# Single-residue variants of an antibody Fv against a bacterial response regulator

The target was a bacterial response regulator with the sequence: MEQVLLFSNSRKVFEVTNAITLGEYKLSWCTYDLLKENQYPHSDIIIMHFDKKMTKDGTFESIIKVKGRLGHTIPILALIEEGNPQDIFSILNAGAYDYLEKTDDIQKYRKKIDELALWNWYLKHSDQKNSSDD

The starting antibody Fv, numbered sequentially along each chain, was: VH: EVQLVESGGGLVQPGGSLKLSCAASGFTFSNSEINWVRQAPGKGLEWVAEIESKANNYDTYYADSVKDRFTISRDDSKNTAYLQMNNLKTEDTAVYYCARVNYTQTTYDSYWGQGTLVTVSS VL: QTVVTQEPSLTVSPGGTVTLTCGSSTGDVGNVYMANWVQQKPGQAPRGLIGSTINRFSGTPARFSGSLLGGKAALTLSGVQPEDEAEYYCLLTHQGLSVFGGGTKLTVL

A model of the two together, with the target as the first chain:
Amino acid sequence: MEQVLLFSNSRKVFEVTNAITLGEYKLSWCTYDLLKENQYPHSDIIIMHFDKKMTKDGTFESIIKVKGRLGHTIPILALIEEGNPQDIFSILNAGAYDYLEKTDDIQKYRKKIDELALWNWYLKHSDQKNSSDD
Amino acid sequence: EVQLVESGGGLVQPGGSLKLSCAASGFTFSNSEINWVRQAPGKGLEWVAEIESKANNYDTYYADSVKDRFTISRDDSKNTAYLQMNNLKTEDTAVYYCARVNYTQTTYDSYWGQGTLVTVSS
Amino acid sequence: QTVVTQEPSLTVSPGGTVTLTCGSSTGDVGNVYMANWVQQKPGQAPRGLIGSTINRFSGTPARFSGSLLGGKAALTLSGVQPEDEAEYYCLLTHQGLSVFGGGTKLTVL
């Protein structure tokens, strides 16, 4: 069962994410204080929720820190509140694989998670082909 | 050690008011949601109210049975949550517990106090 | 007005397995709700066992597991011990509002 790690300070975002992942992914929830202290588990998929204030203050450092600890290929889905095109560009340039502006469309949100899981499957499948020479 | 200690219970007449306190220690109080749960004598548990953490703007939620009569609040500088109970009714007679639940990875836990008795009687 | 329904009582032999269920009057639990399971022994304060439907809280014995079963939250006890005799409450939460079920009295005989 693939593990999903949510970084968010929002209980409501956690509740939505828990509902759509239950039974298919193992969800862990960390607030950004835990990110700053590097107190979070290894996971297969990362979701980073940036509220309006965080989007304004900047998102680049958090994304880079997570990728630096968990690996450069870790797929990150950014949930971004009230971001302008420059904010979205900054998130993607920092290395997020995709973004979503609202979590109220639960079908779209779940589809985004499934797409990251499929990407991880392709990476593992490709690695198996490359390592079969052993 | 995590501790939650309720206080402020007692005997009060119908229509009266009472303020309960929940003193917390052993965890980062400002990051936690706090719930009040009551249990009438010989009955099951009834959820009463919740106050969210600072990160969630201290949002509050109430059971319909107490809405507009009870007010949950907190003072993070004192590590204390409160339940102000106004216009008390005999059906509010119960042991009142405060409870904390943490869903975040590093402290994934649940703690309950021992409760404080509120008796509403003529 | 949401009604949360639990079995009023269940009996299990020591070492046996029992499953408690928790249903909502408004529909499937897994679509909408987060479930918590709370244990209360006679004369004691409640104790949280399971949160976010499937996850054990710190200190919860491994014989307790949470799951979804047929649109309901479920608490399964495997290898039941005499000290598991208690009342078990389900709490369903949606958008900050929570409702307890009526509780299941578990007898270990």

All structures and binding outcomes described here were computed, and none was measured.

1. The first trial made the edit light T93Y in CDR-L3, where threonine only grazed target Arg11 and Glu15. It was predicted to destabilize the complex relative to the starting design. No reliable binding pose emerged, but a tyrosine ring may have been too large for the space beside these charged residues.

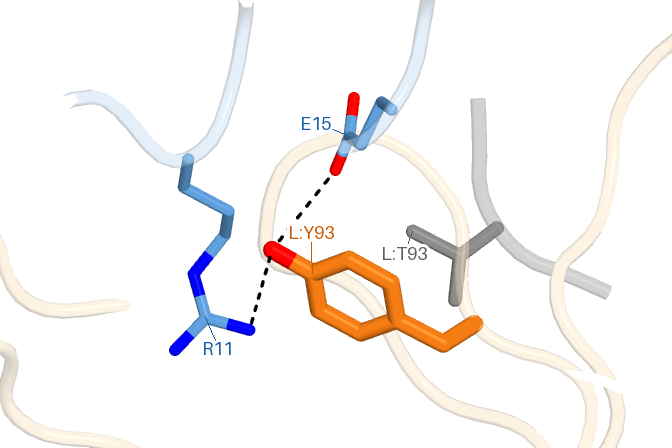
Light T93Y beside target Arg11 and Glu15, with the old side chain in gray, the new one in orange and target residues in blue. Throughout, dashed lines are the polar contacts of just the one model drawn; the text follows the consensus of the predictions, so the two can differ.

2. Heavy E52D shortened a CDR-H2 glutamate that lay just within reach of target Arg11. This edit was expected to hurt binding. The variant's contacts were uncertain, though one possibility is that aspartate held the same negative charge too far from the arginine to be useful.

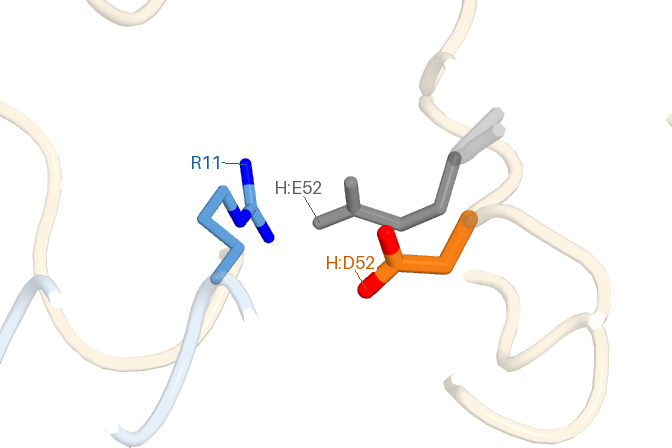
Heavy E52D next to target Arg11.

3. Light T93D placed an acid where threonine had made marginal contact with target Arg11 and Glu15. The prediction was a less stable complex, with no dependable pose. Repulsion from target Glu15, or the cost of stripping water from a carboxylate, may have outweighed any attraction to the arginine.

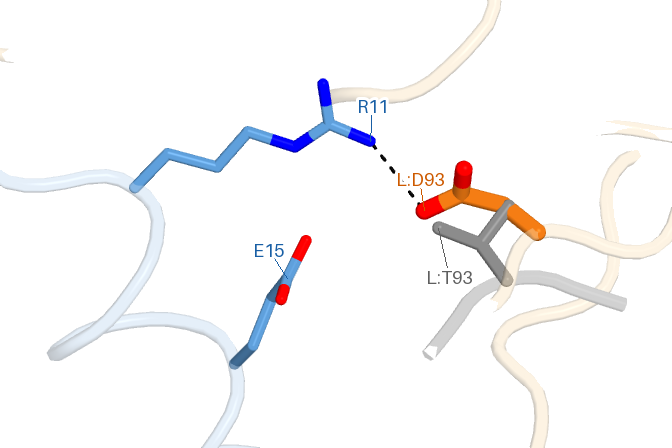
Light T93D with target Arg11 and Glu15.

4. Heavy Y103E replaced the CDR-H3 tyrosine that rested against target Phe14 and Trp29. The edit was predicted to destabilize the complex severely. Although the variant could not be placed with confidence, the likely cause was the exchange of an aromatic ring for a charged group ill suited to two nonpolar neighbours.

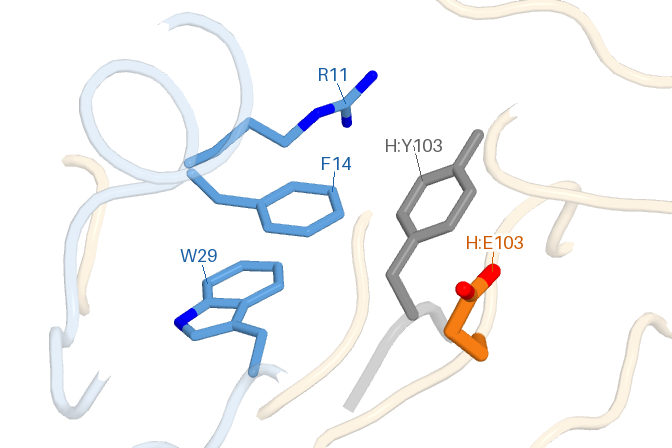
Heavy Y103E, overlaid on the earlier design's pose, with target Arg11, Phe14 and Trp29.

5. In CDR-L1, light M34Y changed a methionine that lay against Phe14 and Glu15 on a target helix. Tyrosine was expected to hurt considerably, and its contacts remained unresolved. Methionine can bend to follow an uneven surface, which a rigid ring probably could not do here.

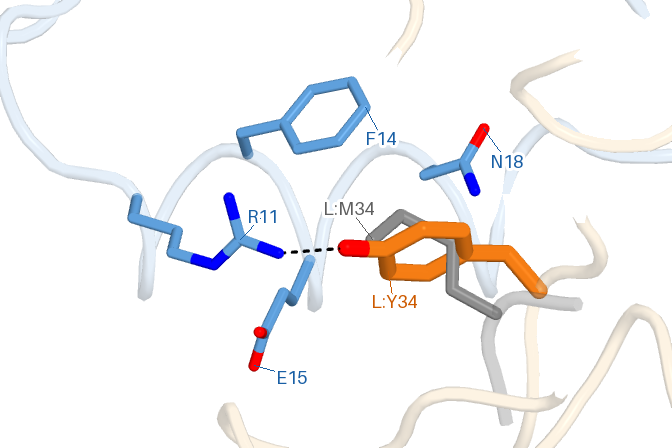
Light M34Y among target Arg11, Phe14, Glu15 and Asn18.

6. Heavy T104W enlarged a CDR-H3 residue that contacted target Trp29. The complex was predicted to lose stability. No trustworthy pose was obtained, so crowding by the indole ring was only a plausible explanation. An aromatic neighbour on the target does not ensure room for a second ring.

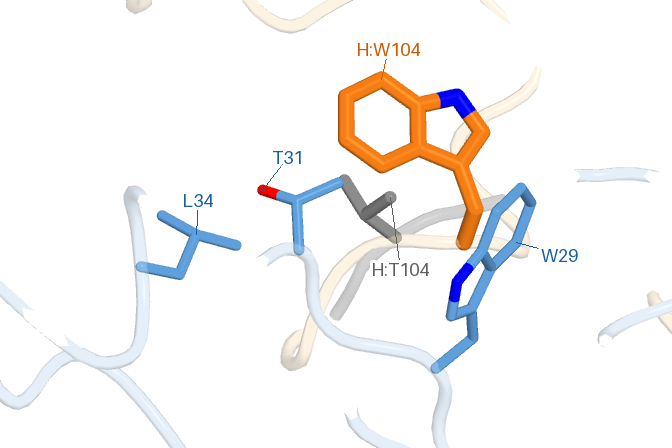
Heavy T104W near target Trp29, Thr31 and Leu34.

7. Heavy N56W replaced a CDR-H2 asparagine that hydrogen-bonded to the backbone of target Asn9 and Arg11. A large destabilization was predicted, and the binding geometry was left uncertain. Tryptophan presumably gave up those bonds while bringing more bulk than could fit so close to the target's main chain.

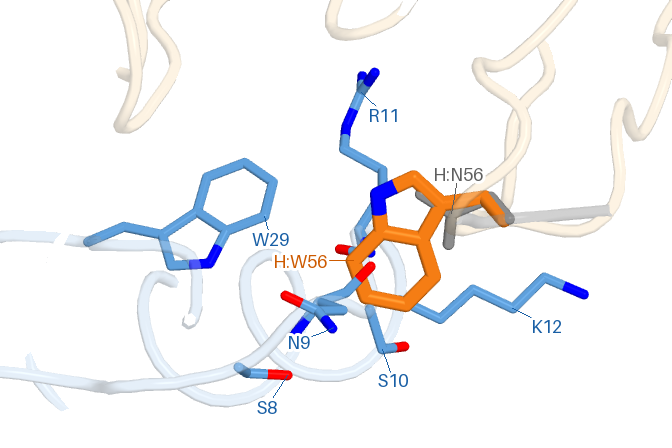
Heavy N56W, overlaid on the earlier design's pose, with target Ser8 through Lys12 and Trp29.

8. Light S52K lengthened a CDR-L2 serine that brushed target Phe14, Asn18 and Leu22. Lysine was expected to hurt binding. Its contacts could not be assigned, but a long, charged side chain may have been a poor match for this uncharged, partly hydrophobic patch.

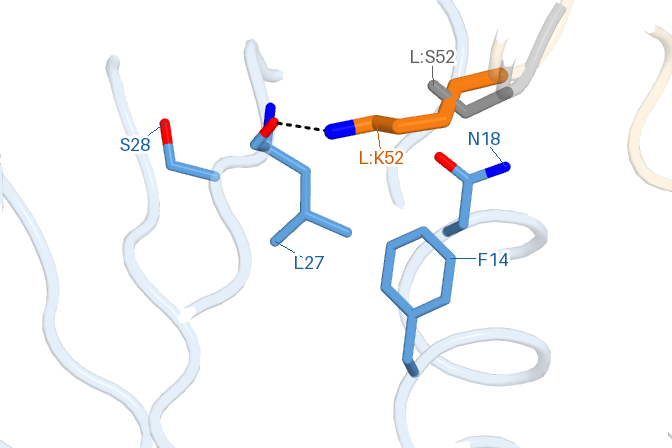
Light S52K with target Phe14, Asn18, Leu27 and Ser28.

9. Light M34F substituted phenylalanine for the methionine lying on target Phe14 and Glu15. It was predicted to destabilize the complex strongly and yielded no reliable pose. Since phenylalanine lacks the hydroxyl of tyrosine, the similar outcomes suggested that the ring itself was the difficulty.

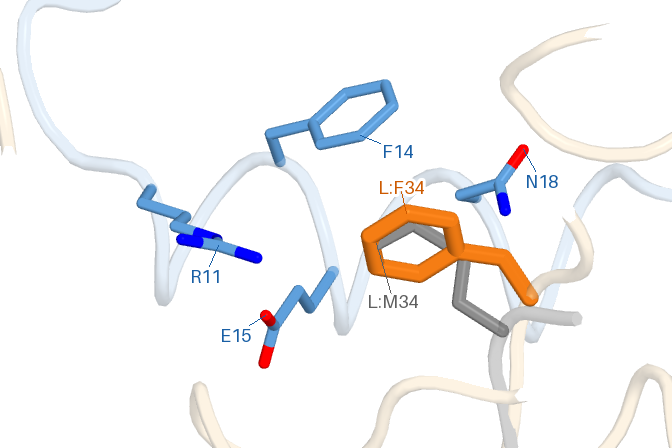
Light M34F among target Arg11, Phe14, Glu15 and Asn18.

10. Light S52G removed the serine side chain that skimmed target Phe14, Asn18 and Leu22. The removal was expected to hurt, and the starting design remained the running best. No clear pose explained the result, although glycine may have loosened the loop. Taken with lysine, it suggested a preference for a small side chain over either a long one or none.

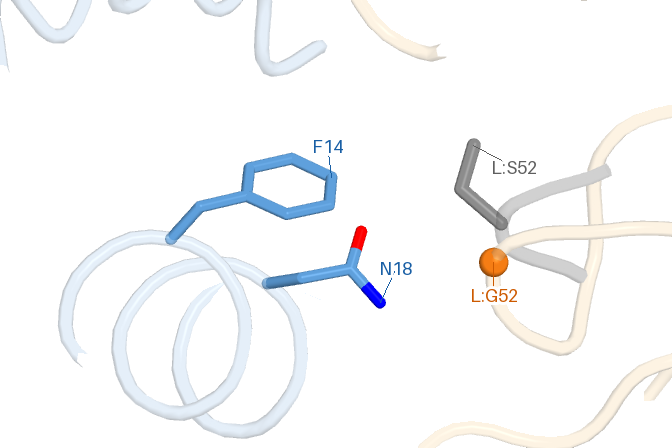
Light S52G beside target Phe14 and Asn18.

11. Heavy N56V exchanged the asparagine bonded to the backbone of target Asn9 and Arg11 for a compact, nonpolar residue. The edit was predicted to stabilize the complex, and this variant became the running best. Valine nestled against target Ser10, Arg11 and Trp29. Elsewhere, heavy Glu52 gained a salt bridge to target Arg11 as heavy Glu33 lost its own, and light Gly96 gained a backbone hydrogen bond to target Glu15. Close packing, perhaps aided by these rearrangements, apparently more than repaid the lost asparagine bonds in a space too small for tryptophan.

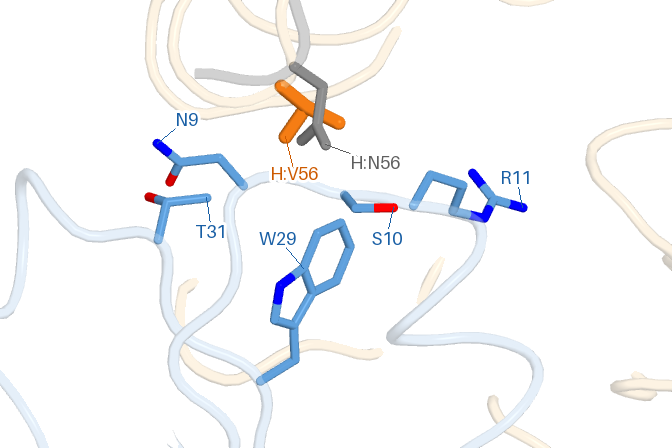
Heavy N56V, with the old binder overlaid on the new pose, near target Asn9, Ser10, Arg11, Trp29 and Thr31.

12. Light T93Y was tried again, now alongside heavy Val56, at the threonine that lightly touched target Arg11 and Glu15. It was expected to hurt greatly compared with the running best. The pose was again uncertain, and the heavy-chain edit seemed to have made no room for a ring here.

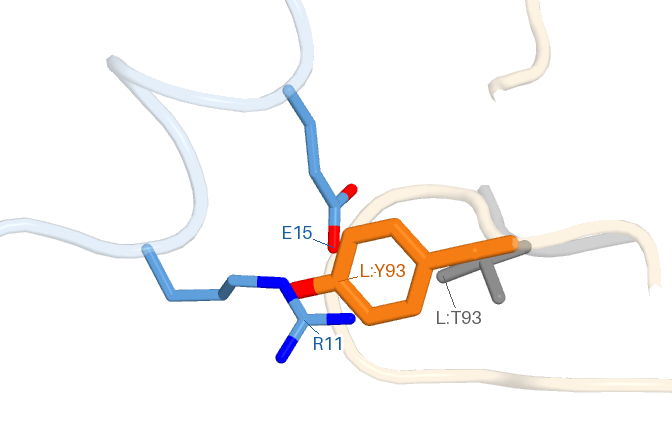
Light T93Y, overlaid on the earlier design's pose, with target Arg11 and Glu15.

13. Heavy V56K put lysine in place of the valine seated against target Ser10, Arg11 and Trp29. Predicted stability fell sharply, so valine was kept. No new contacts could be established, but lysine probably sacrificed the compact fit and brought a positive charge close to the target arginine.

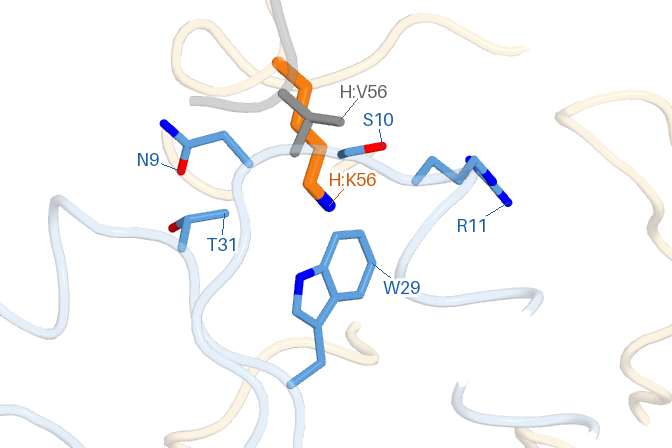
Heavy V56K near target Asn9, Ser10, Arg11, Trp29 and Thr31.

14. Heavy T104Q introduced a longer polar side chain where threonine had leaned on target Trp29. This edit was expected to help and joined heavy N56V in the running best. Glutamine kept the contact with target Trp29, reached Leu34 and hydrogen-bonded to Thr31, while heavy Tyr103 gained packing against target Arg11. A slender, flexible chain ending in an amide could probably reach a polar partner that suited neither the short threonine nor the bulky tryptophan.

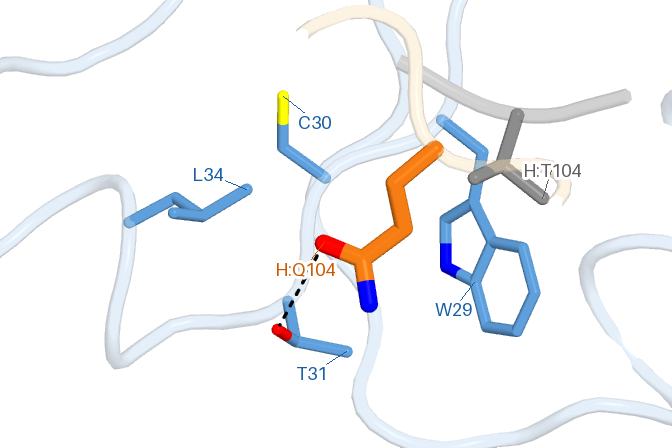
Heavy T104Q with target Trp29, Cys30, Thr31 and Leu34.

15. Heavy Q105Y altered a CDR-H3 glutamine that, in the running best, lay against target Ser28 and shared a backbone-to-backbone hydrogen bond with target Trp29. It was predicted to stabilize the complex greatly and was carried forward. Tyrosine preserved the backbone bond and traded the Ser28 contact for packing against target Cys30, Tyr40 and Pro41. In addition, heavy Tyr61 in the framework met target Lys12, and heavy Thr106 recovered a contact with target Leu34 seen in the starting design. The ring probably covered a largely nonpolar patch better than glutamine had, without disturbing the main-chain pairing.

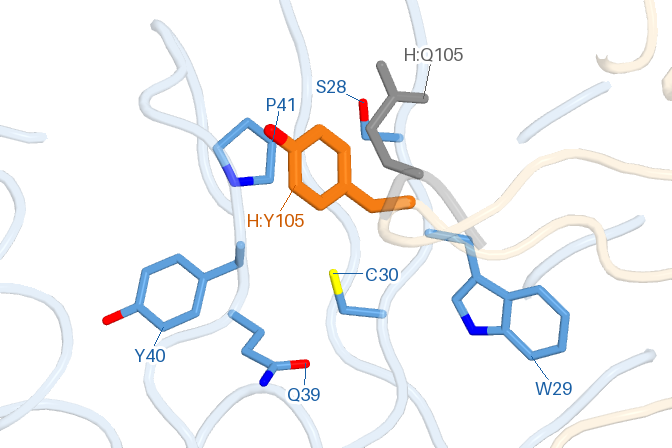
Heavy Q105Y with target Ser28, Trp29, Cys30, Gln39, Tyr40 and Pro41.

The best design overall combined heavy N56V, T104Q and Q105Y with an unchanged light chain. Its interface was modelled with confidence, and its complex was predicted to be far more stable than that of the starting design.

Its sequence was: VH: EVQLVESGGGLVQPGGSLKLSCAASGFTFSNSEINWVRQAPGKGLEWVAEIESKAVNYDTYYADSVKDRFTISRDDSKNTAYLQMNNLKTEDTAVYYCARVNYQYTTYDSYWGQGTLVTVSS VL: QTVVTQEPSLTVSPGGTVTLTCGSSTGDVGNVYMANWVQQKPGQAPRGLIGSTINRFSGTPARFSGSLLGGKAALTLSGVQPEDEAEYYCLLTHQGLSVFGGGTKLTVL

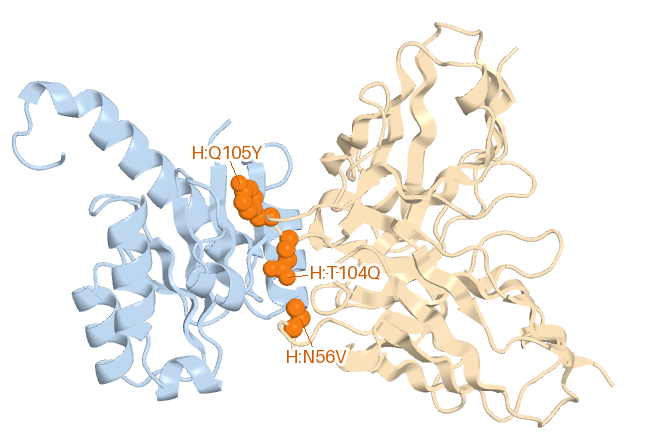
The whole final complex, with the target in pale blue, the binder in pale orange and side chains that differ from the start as orange spheres.

The predictions favored a binder whose CDR-H3 covered the target strand around Trp29 and the neighbouring helix. This called for an aromatic ring at heavy position 103 against target Phe14 and Trp29, a flexible amide at heavy 104 bonding to target Thr31, and tyrosine at heavy 105 lying on target Cys30, Tyr40 and Pro41 with its backbone paired to Trp29. At heavy 56, a compact nonpolar side chain fared best.

Target Arg11 was met by acidic residues. In the final model it formed salt bridges with heavy Glu50, Glu52 and, once again, Glu33. On the light chain, flexible Met34 lay on target Phe14 and Glu15, Gln95 made a backbone hydrogen bond to target Glu15, and Thr53, Ile54 and Leu68 gathered around target Leu22. Of these binder residues, only heavy Glu52 and light Met34 were varied, so the case for the others rested on modelled contacts alone.

The predictions disfavored rings at light 34 and 93, tryptophan at heavy 56 and 104, lysine at heavy 56 and light 52, and acids at heavy 103 and light 93. They also argued against shortening heavy Glu52 or reducing light Ser52 to glycine. Among the edits tried, a longer side chain was favored only at heavy 104 and 105, where it reached additional target surface of matching chemistry.